# Redesigning a nanobody against a DinB-like domain-containing protein

Target, a DinB-like domain-containing protein from Cytophagales: MNENLIPKEGEYAPYYGKYIEKIIGQDISKLLLNQIEEVRRYFESKGEESSGTAYGPGKWTAKEVLNHIIDTDRVMTFRAMCFARGEKASFPGFDQDIYVANSDANQVPLMNLLEDFEMSRYALVSMMKTLPQESFTRFGNASGHEVSVRALFHIMAGHTLHHLTILKERY

Starting nanobody, numbered sequentially along the chain: QVQLQESGGGLVQPGGSLRLSCAASGSDDNVDDMGWYRQAPGKQRELVAAIYEDGSTKYADSVKGRFTISRDNAKNTVYLQMNSLKPEDTAVYYCTAENDDTDTEYWGQGTQVTVSS

The predicted pose of the binder on its target:
């Protein structure tokens, strides 16, 4: 395990602490890849029809949750690349409710969403392998908060675990 | 959208007490966790206290034993009882709430607490 990839307190907005605490100390590259199969197993056992439903009024469907995980991975991966390159511009956040509403995720075949998640995770981990070691501790600014490159990878893994837990417990 | 309305701030002498309240309204969204942050002039915003959906709590070291967070789930309202106030507690206090389903963090507009002779 490469301890140089483990973010310290202060490398992310306090809000993200709940994601990172759940996975801190694990090999982040291995975790990001292992989550492909964990997500696939959940959705394959749930099936296409059931994945288009929510656990209550006004809630996202399970497919919409999956789409949100994919959107977040893409946004966080883009930030990680840019900040590793020394980007100094402050990036805006994104409105996850608007993104999900405009995704029409319930009309997308479940297997297409799962494939998109898988390919996105392989691309993300592939990018990690190209980053100089010193770039993992670089900082950038997004949504008004400073965050390190290595923290962004942990946020993605913790965020997926967070939503997978919700899916298993509430859906 | 969840809207947060703080109340209870003001001017108080050292050693005094204040009780902050924050009500969440205006949405079908879950309100899973609630809490308080503060920001003193020239300082970074810091967590003061959090209360989670399961009733567990977390406090900053600087306020342990003096501040108590509590929650009325029926009213979606969080409280911060602030005892033995010190000048260094002077700050704008912000209420927060989180919806875990959508990763949404809501913030109040803040209420000023001033501790001075």
């Amino acid at each position: 395990m490469n301890e140089n990839l483990i973010p310290k307190e202060g490398e992310y907005a306090p809000y993200y602490g709940k994601y990172i605490e759940k996975i801190i100390g694990q090999d982040i590259s291995k975790l990001l890849l292992n989550q492909i199969e964990e997500v696939r197993r959940y959705f394959e056992s749930k099936g296409e029809e059931s994945s288009g439903t929510a656990y209550g009024p006004g809630k996202w469907t399970a497919k919409e949750v999956l789409n949100h995980i994919i959107d977040t991975d893409r946004v966080m991966t883009f930030r990680a690349m840019c900040f590793a390159r020394g980007e100094k511009a402050s990036f805006p956040g994104f409105d996850q409710d608007i993104y999900v509403a405009n995704s029409d995720a319930n009309q997308v075949p479940l297997m297409n969403l799962l494939e998109d998640f898988e390919m996105s995770r392989y691309a993300l981990v592939s990018m990690m392998k190209t980053l100089p070691q010193e770039s993992f501790t670089r900082f950038g600014n997004a949504s008004g908060h400073e965050v390190s490159v290595r923290a962004l990878f942990h946020i993605m893994a913790g965020h997926t675990l967070h939503h997978l837990t919700i899916l298993k417990e509430r859906y | 959208q969840v809207q947060l309305q703080e109340s209870g701030g003001g001017l108080v002498q050292p050693g005094g007490s204040l009780r902050l309240s924050c009500a969440a309204s205006g949405s079908d969204d879950n309100v899973d966790d609630m809490g308080w942050y503060r920001q003193a002039p020239g300082k970074q915003r810091e967590l003061v206290a959090a209360i989670y959906e399961d009733g567990s709590t977390k406090y900053a070291d600087s306020v342990k034993g003096r501040f108590t967070i509590s929650r009325d789930n029926a009213k979606n309202t969080v409280y911060l009882q602030m005892n033995s106030l010190k000048p260094e507690d002077t700050a704008v206090y912000y209420c927060t709430a989180e919806n875990d389903d959508t990763d949404t963090e809501y913030w109040g507009q803040g209420t000023q607490v001033t501790v001075s002779s």

Every structure and every binding outcome below was computed, and none was measured in a laboratory.

## D29L and Y52F

What happens when the starting nanobody takes a leucine at D29 in CDR1 and a phenylalanine at Y52 in CDR2? The mutant is predicted to bind far worse, and the start remains the current lead. D29 lies at the edge of the interface, only just within reach of the target's K59, and Y52 has no lasting contact. The model finds no pose it trusts for the mutant, so there are no new contacts to compare. One possible factor is that leucine removes a negative charge near a lysine.

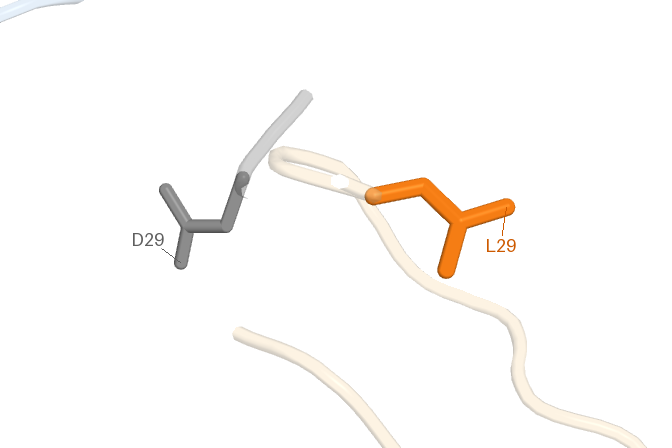
D29L laid onto the earlier design's pose, old side chain gray and new one orange; target residues are blue in these close-ups, but none is near enough to be drawn here. In every panel, a dashed line is a polar contact in that particular model; the text follows the consensus of the predictions, so the two can differ.

## E98L, D100H and D101F

Can three acids in CDR3 give way to leucine, histidine and phenylalanine? By the model, this mutant is far less likely to bind, and the lead is unchanged. In the start, E98 and D100 both form salt bridges with the target's K18, while D101 pairs with its K59 and R170 and hydrogen-bonds to Y55. The mutant has no reliable pose. Losing all three acids at once probably leaves those basic target residues without partners, though the trial can't say which loss matters most.

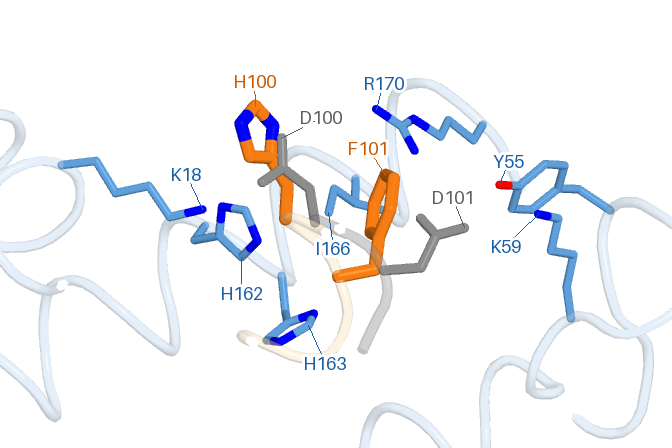
D100H and D101F laid onto the earlier design's pose, near the target's K18, Y55, K59, H162, H163, I166 and R170.

## D33F, Y52F and E98F

What if phenylalanine goes in at D33 in CDR1, Y52 in CDR2 and E98 in CDR3? The modelled interaction gets much stronger, and all three replacements carry forward in a new current lead. Neither D33 nor Y52 had a steady contact. Now F33 lies against the target's P14 and Y15, and F52 against Y15 and K18. F98 keeps its packing on Y15 but gives up the salt bridge with K18.

The binder also shifts its pose. D29 gains a salt bridge with K59, while N30 and D32 lose their polar contacts. A likely reason for the gain is that three aromatic rings suit the greasy, aromatic surface around P14 and Y15.

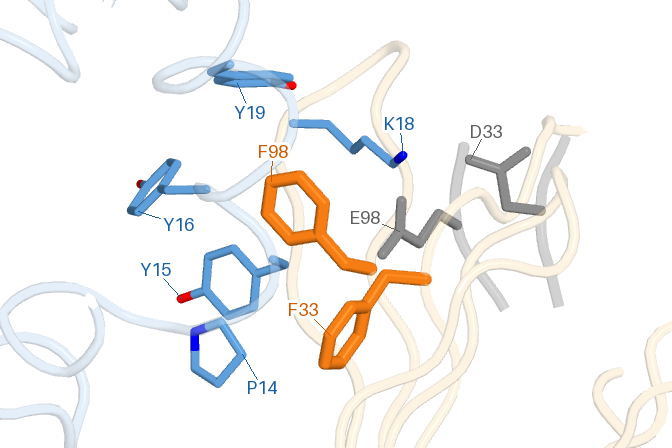
D33F and E98F beside the target's P14, Y15, Y16, K18 and Y19.

## F33V, D101I and E105K

Would valine do at F33, with isoleucine at D101 and lysine at E105 in CDR3? The mutant scores far below the current lead, which stays. In the lead, F33 covers the target's P14 and Y15, D101 pairs with K59, and E105 packs against Y15 and hydrogen-bonds to H145. The model offers no dependable pose for the mutant. Valine is smaller than phenylalanine and has no ring, so it would probably cover P14 and Y15 less well, but the three changes can't be separated.

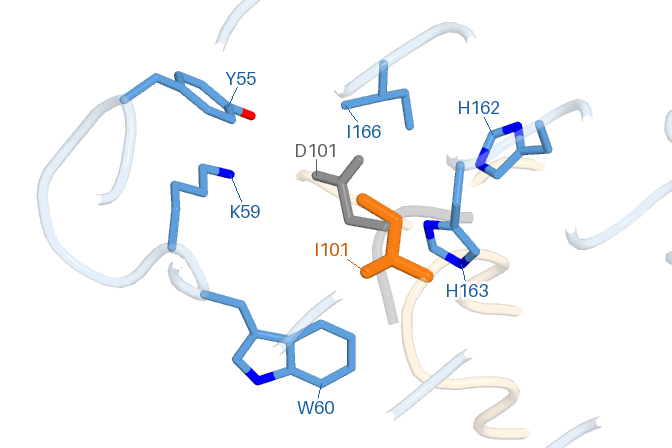
D101I near the target's Y55, K59, W60, H162, H163 and I166.

## D54Y and S56D

Both of these CDR2 positions face the target's K18. Does it help to put tyrosine at 54 and aspartate at 56? This mutant is predicted to bind worse, so the lead holds. D54 had a salt bridge with K18 and S56 a hydrogen bond to it. In the mutant, neither Y54 nor D56 keeps a steady contact, although D32 in CDR1 picks up a salt bridge with K18. The loss of the charge at 54 may be part of the cost.

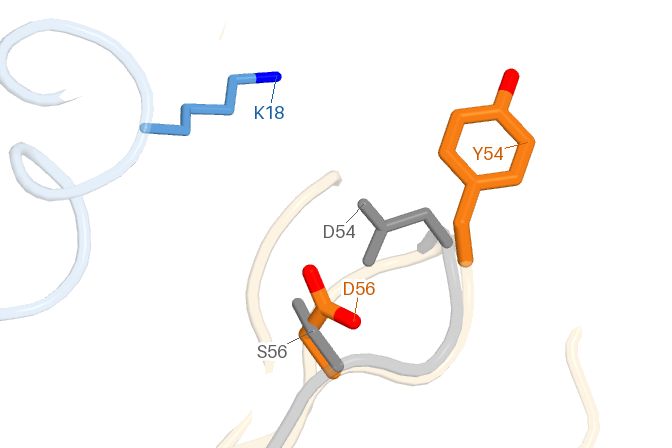
D54Y and S56D near the target's K18.

## T102I and D103K

How does CDR3 cope with isoleucine at T102 and lysine at D103? Far less well: the modelled interaction gets much weaker, and the lead stays. T102 packs against the target's W60. D103 is a hub, hydrogen-bonding through its side chain to Y19, H68, H159 and H163 and through its backbone to Q96. No believable pose survives the change. Lysine reverses the charge at this hub, which is probably a poor match for a pocket that had gathered around an acid.

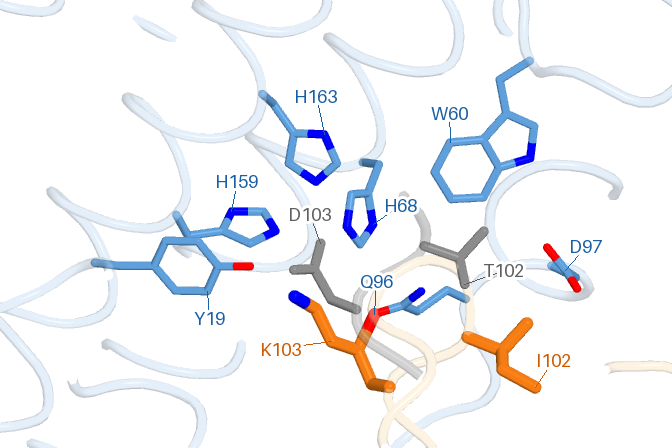
T102I and D103K near the target's Y19, W60, H68, Q96, D97, H159 and H163.

## D32Y, F98W and D100N

Is there room for more aromatic bulk, with tyrosine at D32 in CDR1 and tryptophan at F98 in CDR3, while D100 becomes asparagine? By the model, the mutant is far less likely to bind, and the lead is kept. Y32 does pack on the target's K18, and W98 touches Y16 as well as Y15. N100 keeps its backbone hydrogen bond to H162 but no longer packs on Y19. Elsewhere, D29 loses its salt bridge with K59 and F52 its packing on Y15. These losses point the right way, but they don't fully account for so large a drop.

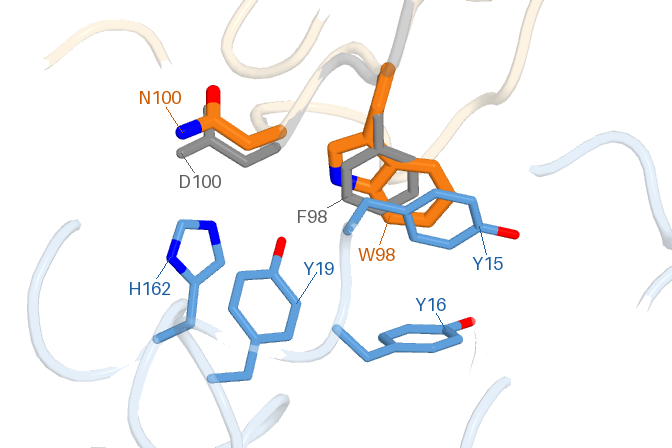
F98W and D100N near the target's Y15, Y16, Y19 and H162.

## K58L and D101V

Can two charged residues be swapped for nonpolar ones, leucine at K58 in CDR2 and valine at D101 in CDR3? Yes, by the model: the mutant is predicted to bind better, and both replacements join the current lead. K58 had paired with the target's E9 and D101 with its K59, and both salt bridges disappear. In exchange, L58 packs on P14, while V101 sits lightly among Y55, W60, H163, I166 and R170. Nonpolar contact with P14 may be worth more here than the exposed charge pair, but the two changes were tried only together.

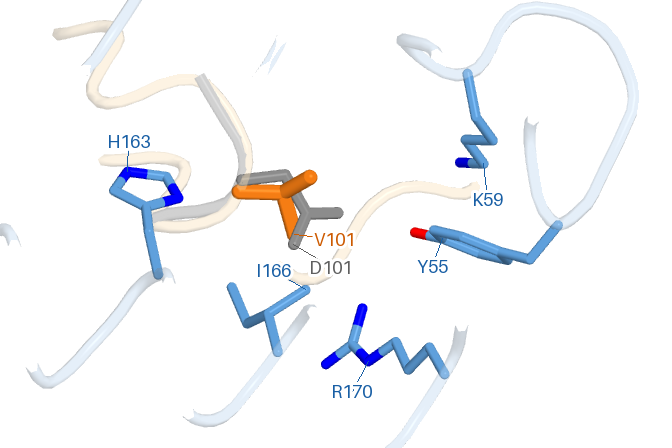
D101V near the target's Y55, K59, H163, I166 and R170.

## D28N and D29L

What do these neighbors in CDR1 contribute as asparagine and leucine? The mutant scores below the current lead, which doesn't change. N28 gains a hydrogen bond to the target's K59, but L29 loses the salt bridge that D29 made with the same lysine. In CDR3, D100 also stops packing on Y19. With both acids gone, a neutral hydrogen bond is probably a weaker answer to a charged lysine.

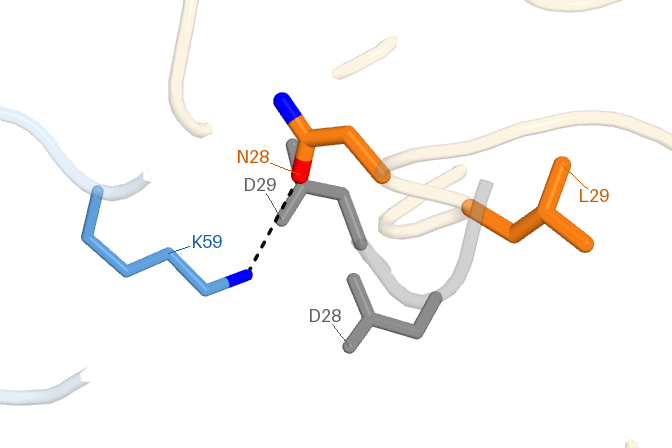
D28N and D29L near the target's K59.

## E53R, D103T and T104R

Could threonine stand in for D103, with arginines at E53 in CDR2 and T104 in CDR3? The modelled interaction becomes much weaker, and the lead remains. R104 does form salt bridges with the target's D95 and D97. T103 keeps the backbone hydrogen bond to Q96 and side-chain hydrogen bonds to H68 and H159, but loses those to Y19 and H163. Residue 53 touches nothing steadily in either version. Threonine carries no charge, so it is probably a thin substitute for the acid among these histidines.

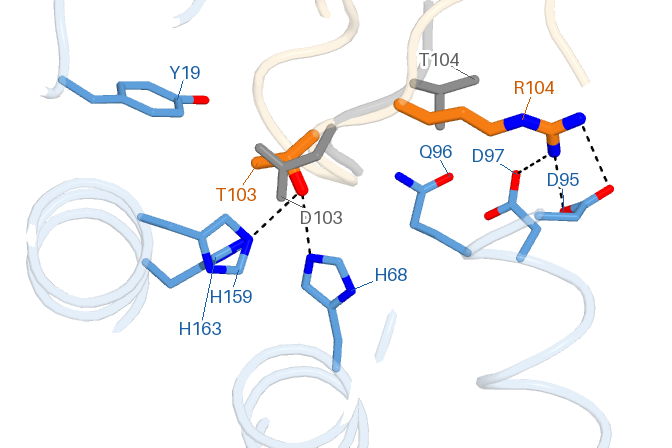
D103T and T104R near the target's Y19, H68, D95, Q96, D97, H159 and H163.

## N30D, S56D and T104N

Do more polar partners help, with aspartates at N30 in CDR1 and S56 in CDR2 and asparagine at T104 in CDR3? The mutant scores level with the current lead, so nothing is carried forward. D30 forms salt bridges with the target's K59 and R170, D56 pairs with K18, and N104 hydrogen-bonds to D97. Against that, D29 loses its salt bridge with K59. The acids may be partly competing for the same lysine.

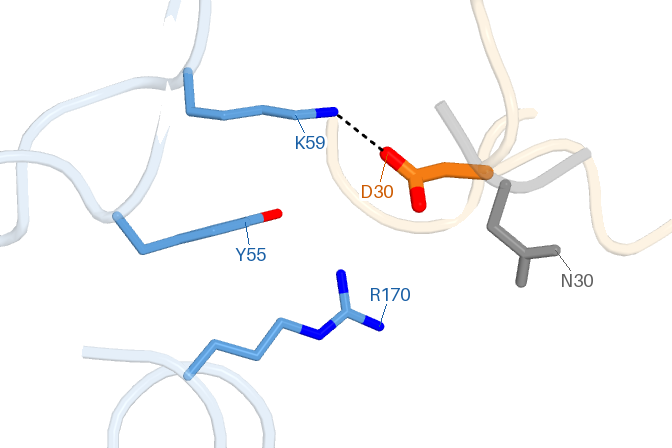
N30D near the target's Y55, K59 and R170.



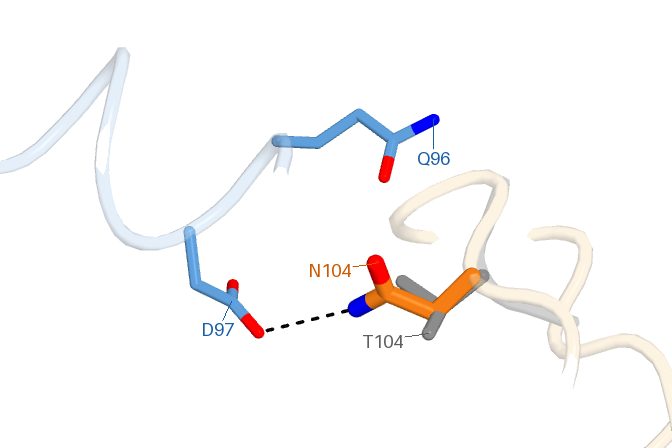
T104N near the target's Q96 and D97.

## D28N and T104N

And if asparagine replaces D28 in CDR1 along with T104 in CDR3? This mutant is predicted to bind worse, leaving the lead in place. N104 again hydrogen-bonds to the target's D97, and N28 comes only marginally near K59, where D28 had no steady contact. Nothing is visibly lost, so the contacts don't explain the result.

## N30D, V31I and S56D

Suppose the aspartates at 30 and 56 return, T104 is left alone, and V31 in CDR1 becomes isoleucine. The mutant is predicted to bind better, and all three replacements enter the current lead. D30 again pairs with the target's K59 and R170, and D56 packs on K18 and forms a salt bridge with it, while D29 lets go of K59. Residue 31 has no steady contact before or after. Acids facing basic residues are a plausible source of the gain, but the share due to V31I is unknown.

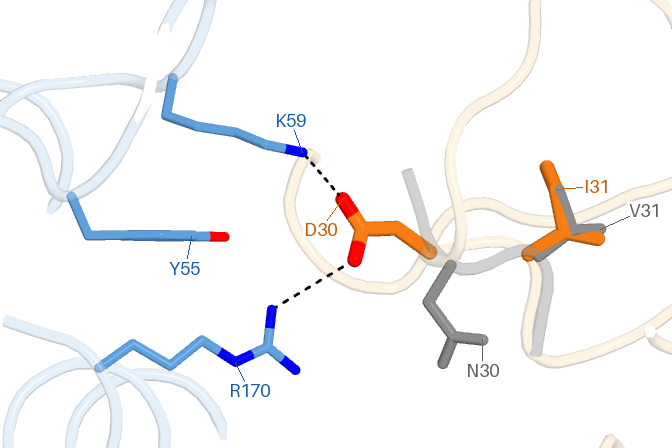
N30D and V31I near the target's Y55, K59 and R170.

## E53R and T104N

Does the new lead gain from arginine at E53 and asparagine at T104? The model sees no real difference, and the lead stays as it is. R53 still finds no steady partner. N104 hydrogen-bonds to the target's D97, but D28 loses the salt bridge it has with K59 in this lead. One polar contact gained may roughly offset the one lost.

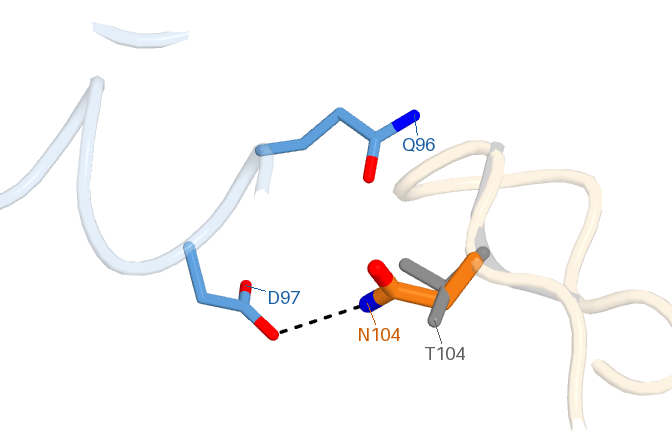
T104N near the target's Q96 and D97.

## D28G, D56S and T104R

What if two acids are given up, D28 to glycine and D56 to serine, while T104 becomes arginine? The result is about even, and the lead is retained. G28 can't pair with the target's K59, and S56 keeps only a hydrogen bond to K18. R104, however, forms salt bridges with D95 and D97. New charge pairs on one side probably make up for those lost on the other.

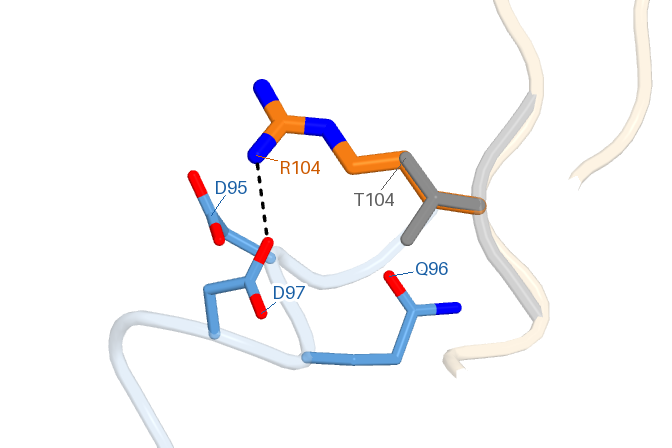
T104R near the target's D95, Q96 and D97.

## D29L, F33L and D103H

Can leucines at D29 and F33 in CDR1 work alongside histidine at D103? The mutant is far less likely to bind, by the model, and the lead is untouched. D29 has no steady contact in this lead, but F33 packs on the target's P14 and Y15, and D103 is still the hydrogen-bonding hub. No trustworthy pose emerges. Histidine lacks the acid's negative charge, and leucine lacks a ring, so either could contribute.

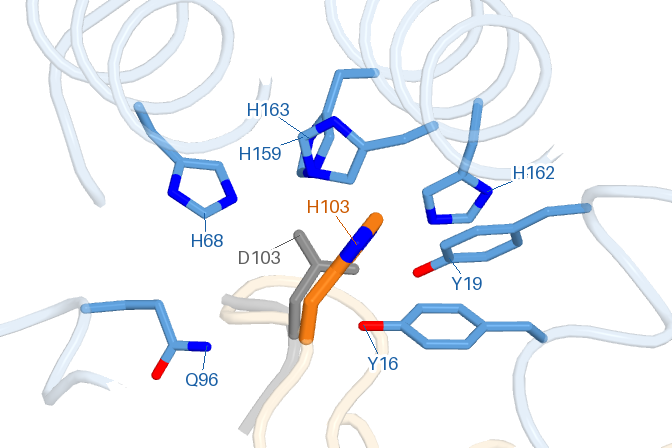
D103H laid onto the earlier design's pose, near the target's Y16, Y19, H68, Q96, H159, H162 and H163.

## D100G and V101T

Can the middle of CDR3 be trimmed to glycine at D100 and made more polar with threonine at V101? The mutant is predicted to bind worse, so the lead stands. G100 keeps the backbone hydrogen bond to the target's H162 but loses the one to Y19, along with the packing on both residues. T101 touches its surroundings as lightly as V101 did. D30 also loses its salt bridges, only partly replaced by one from D29 to K59. Glycine has no side chain to pack with, which probably adds to the loss.

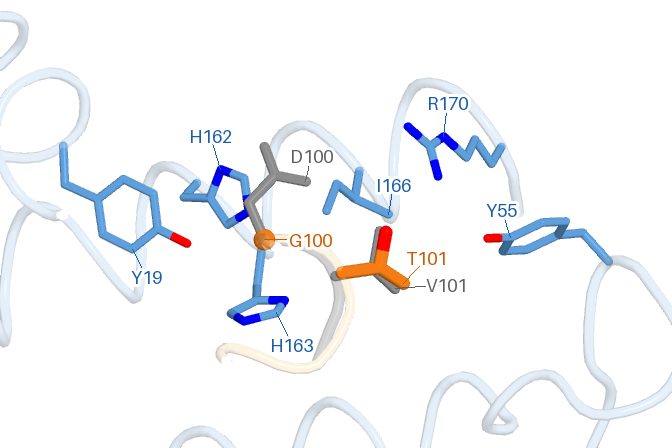
D100G and V101T near the target's Y19, Y55, H162, H163, I166 and R170.

## The final design

The best design is the current lead, carrying N30D, V31I, D33F, Y52F, S56D, K58L, E98F and D101V, and it is predicted to bind far better than the start: QVQLQESGGGLVQPGGSLRLSCAASGSDDDIDFMGWYRQAPGKQRELVAAIFEDGDTLYADSVKGRFTISRDNAKNTVYLQMNSLKPEDTAVYYCTAFNDVTDTEYWGQGTQVTVSS

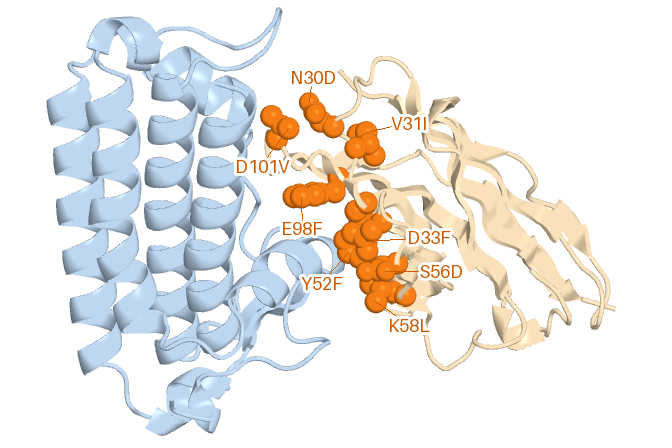
The whole final complex, target pale blue and binder pale orange, with the side chains that differ from the start as orange spheres.

## What this target wants from a binder

The predictions favor an aromatic patch, a set of acids and one buried hub. Phenylalanines at 33, 52 and 98 cover the target's P14 and Y15. Mutants with valine or leucine at 33, or tryptophan at 98, all fell far behind, though always with other changes. Leucine at 58 adds nonpolar contact with P14.

Around the patch, aspartates at 28, 30, 54 and 56 face K18, K59 and R170. They look useful as a group rather than individually essential, since giving up 28 and 56 came out even when arginine at 104 was added.

In CDR3, keep aspartate at 103. Lysine, threonine and histidine there all appeared in mutants that scored far lower. Aspartate at 100 also looks worth keeping, as every mutant that replaced it did worse. Position 101 accepts valine, while T102 packs on W60 and has no clear verdict of its own. Asparagine or arginine at 104 reaches the target's acids without a demonstrated gain.

What to avoid, on this evidence, is swapping out the acid at 103, shrinking the aromatic ring at 33, or counting new contacts as progress without asking what they displace.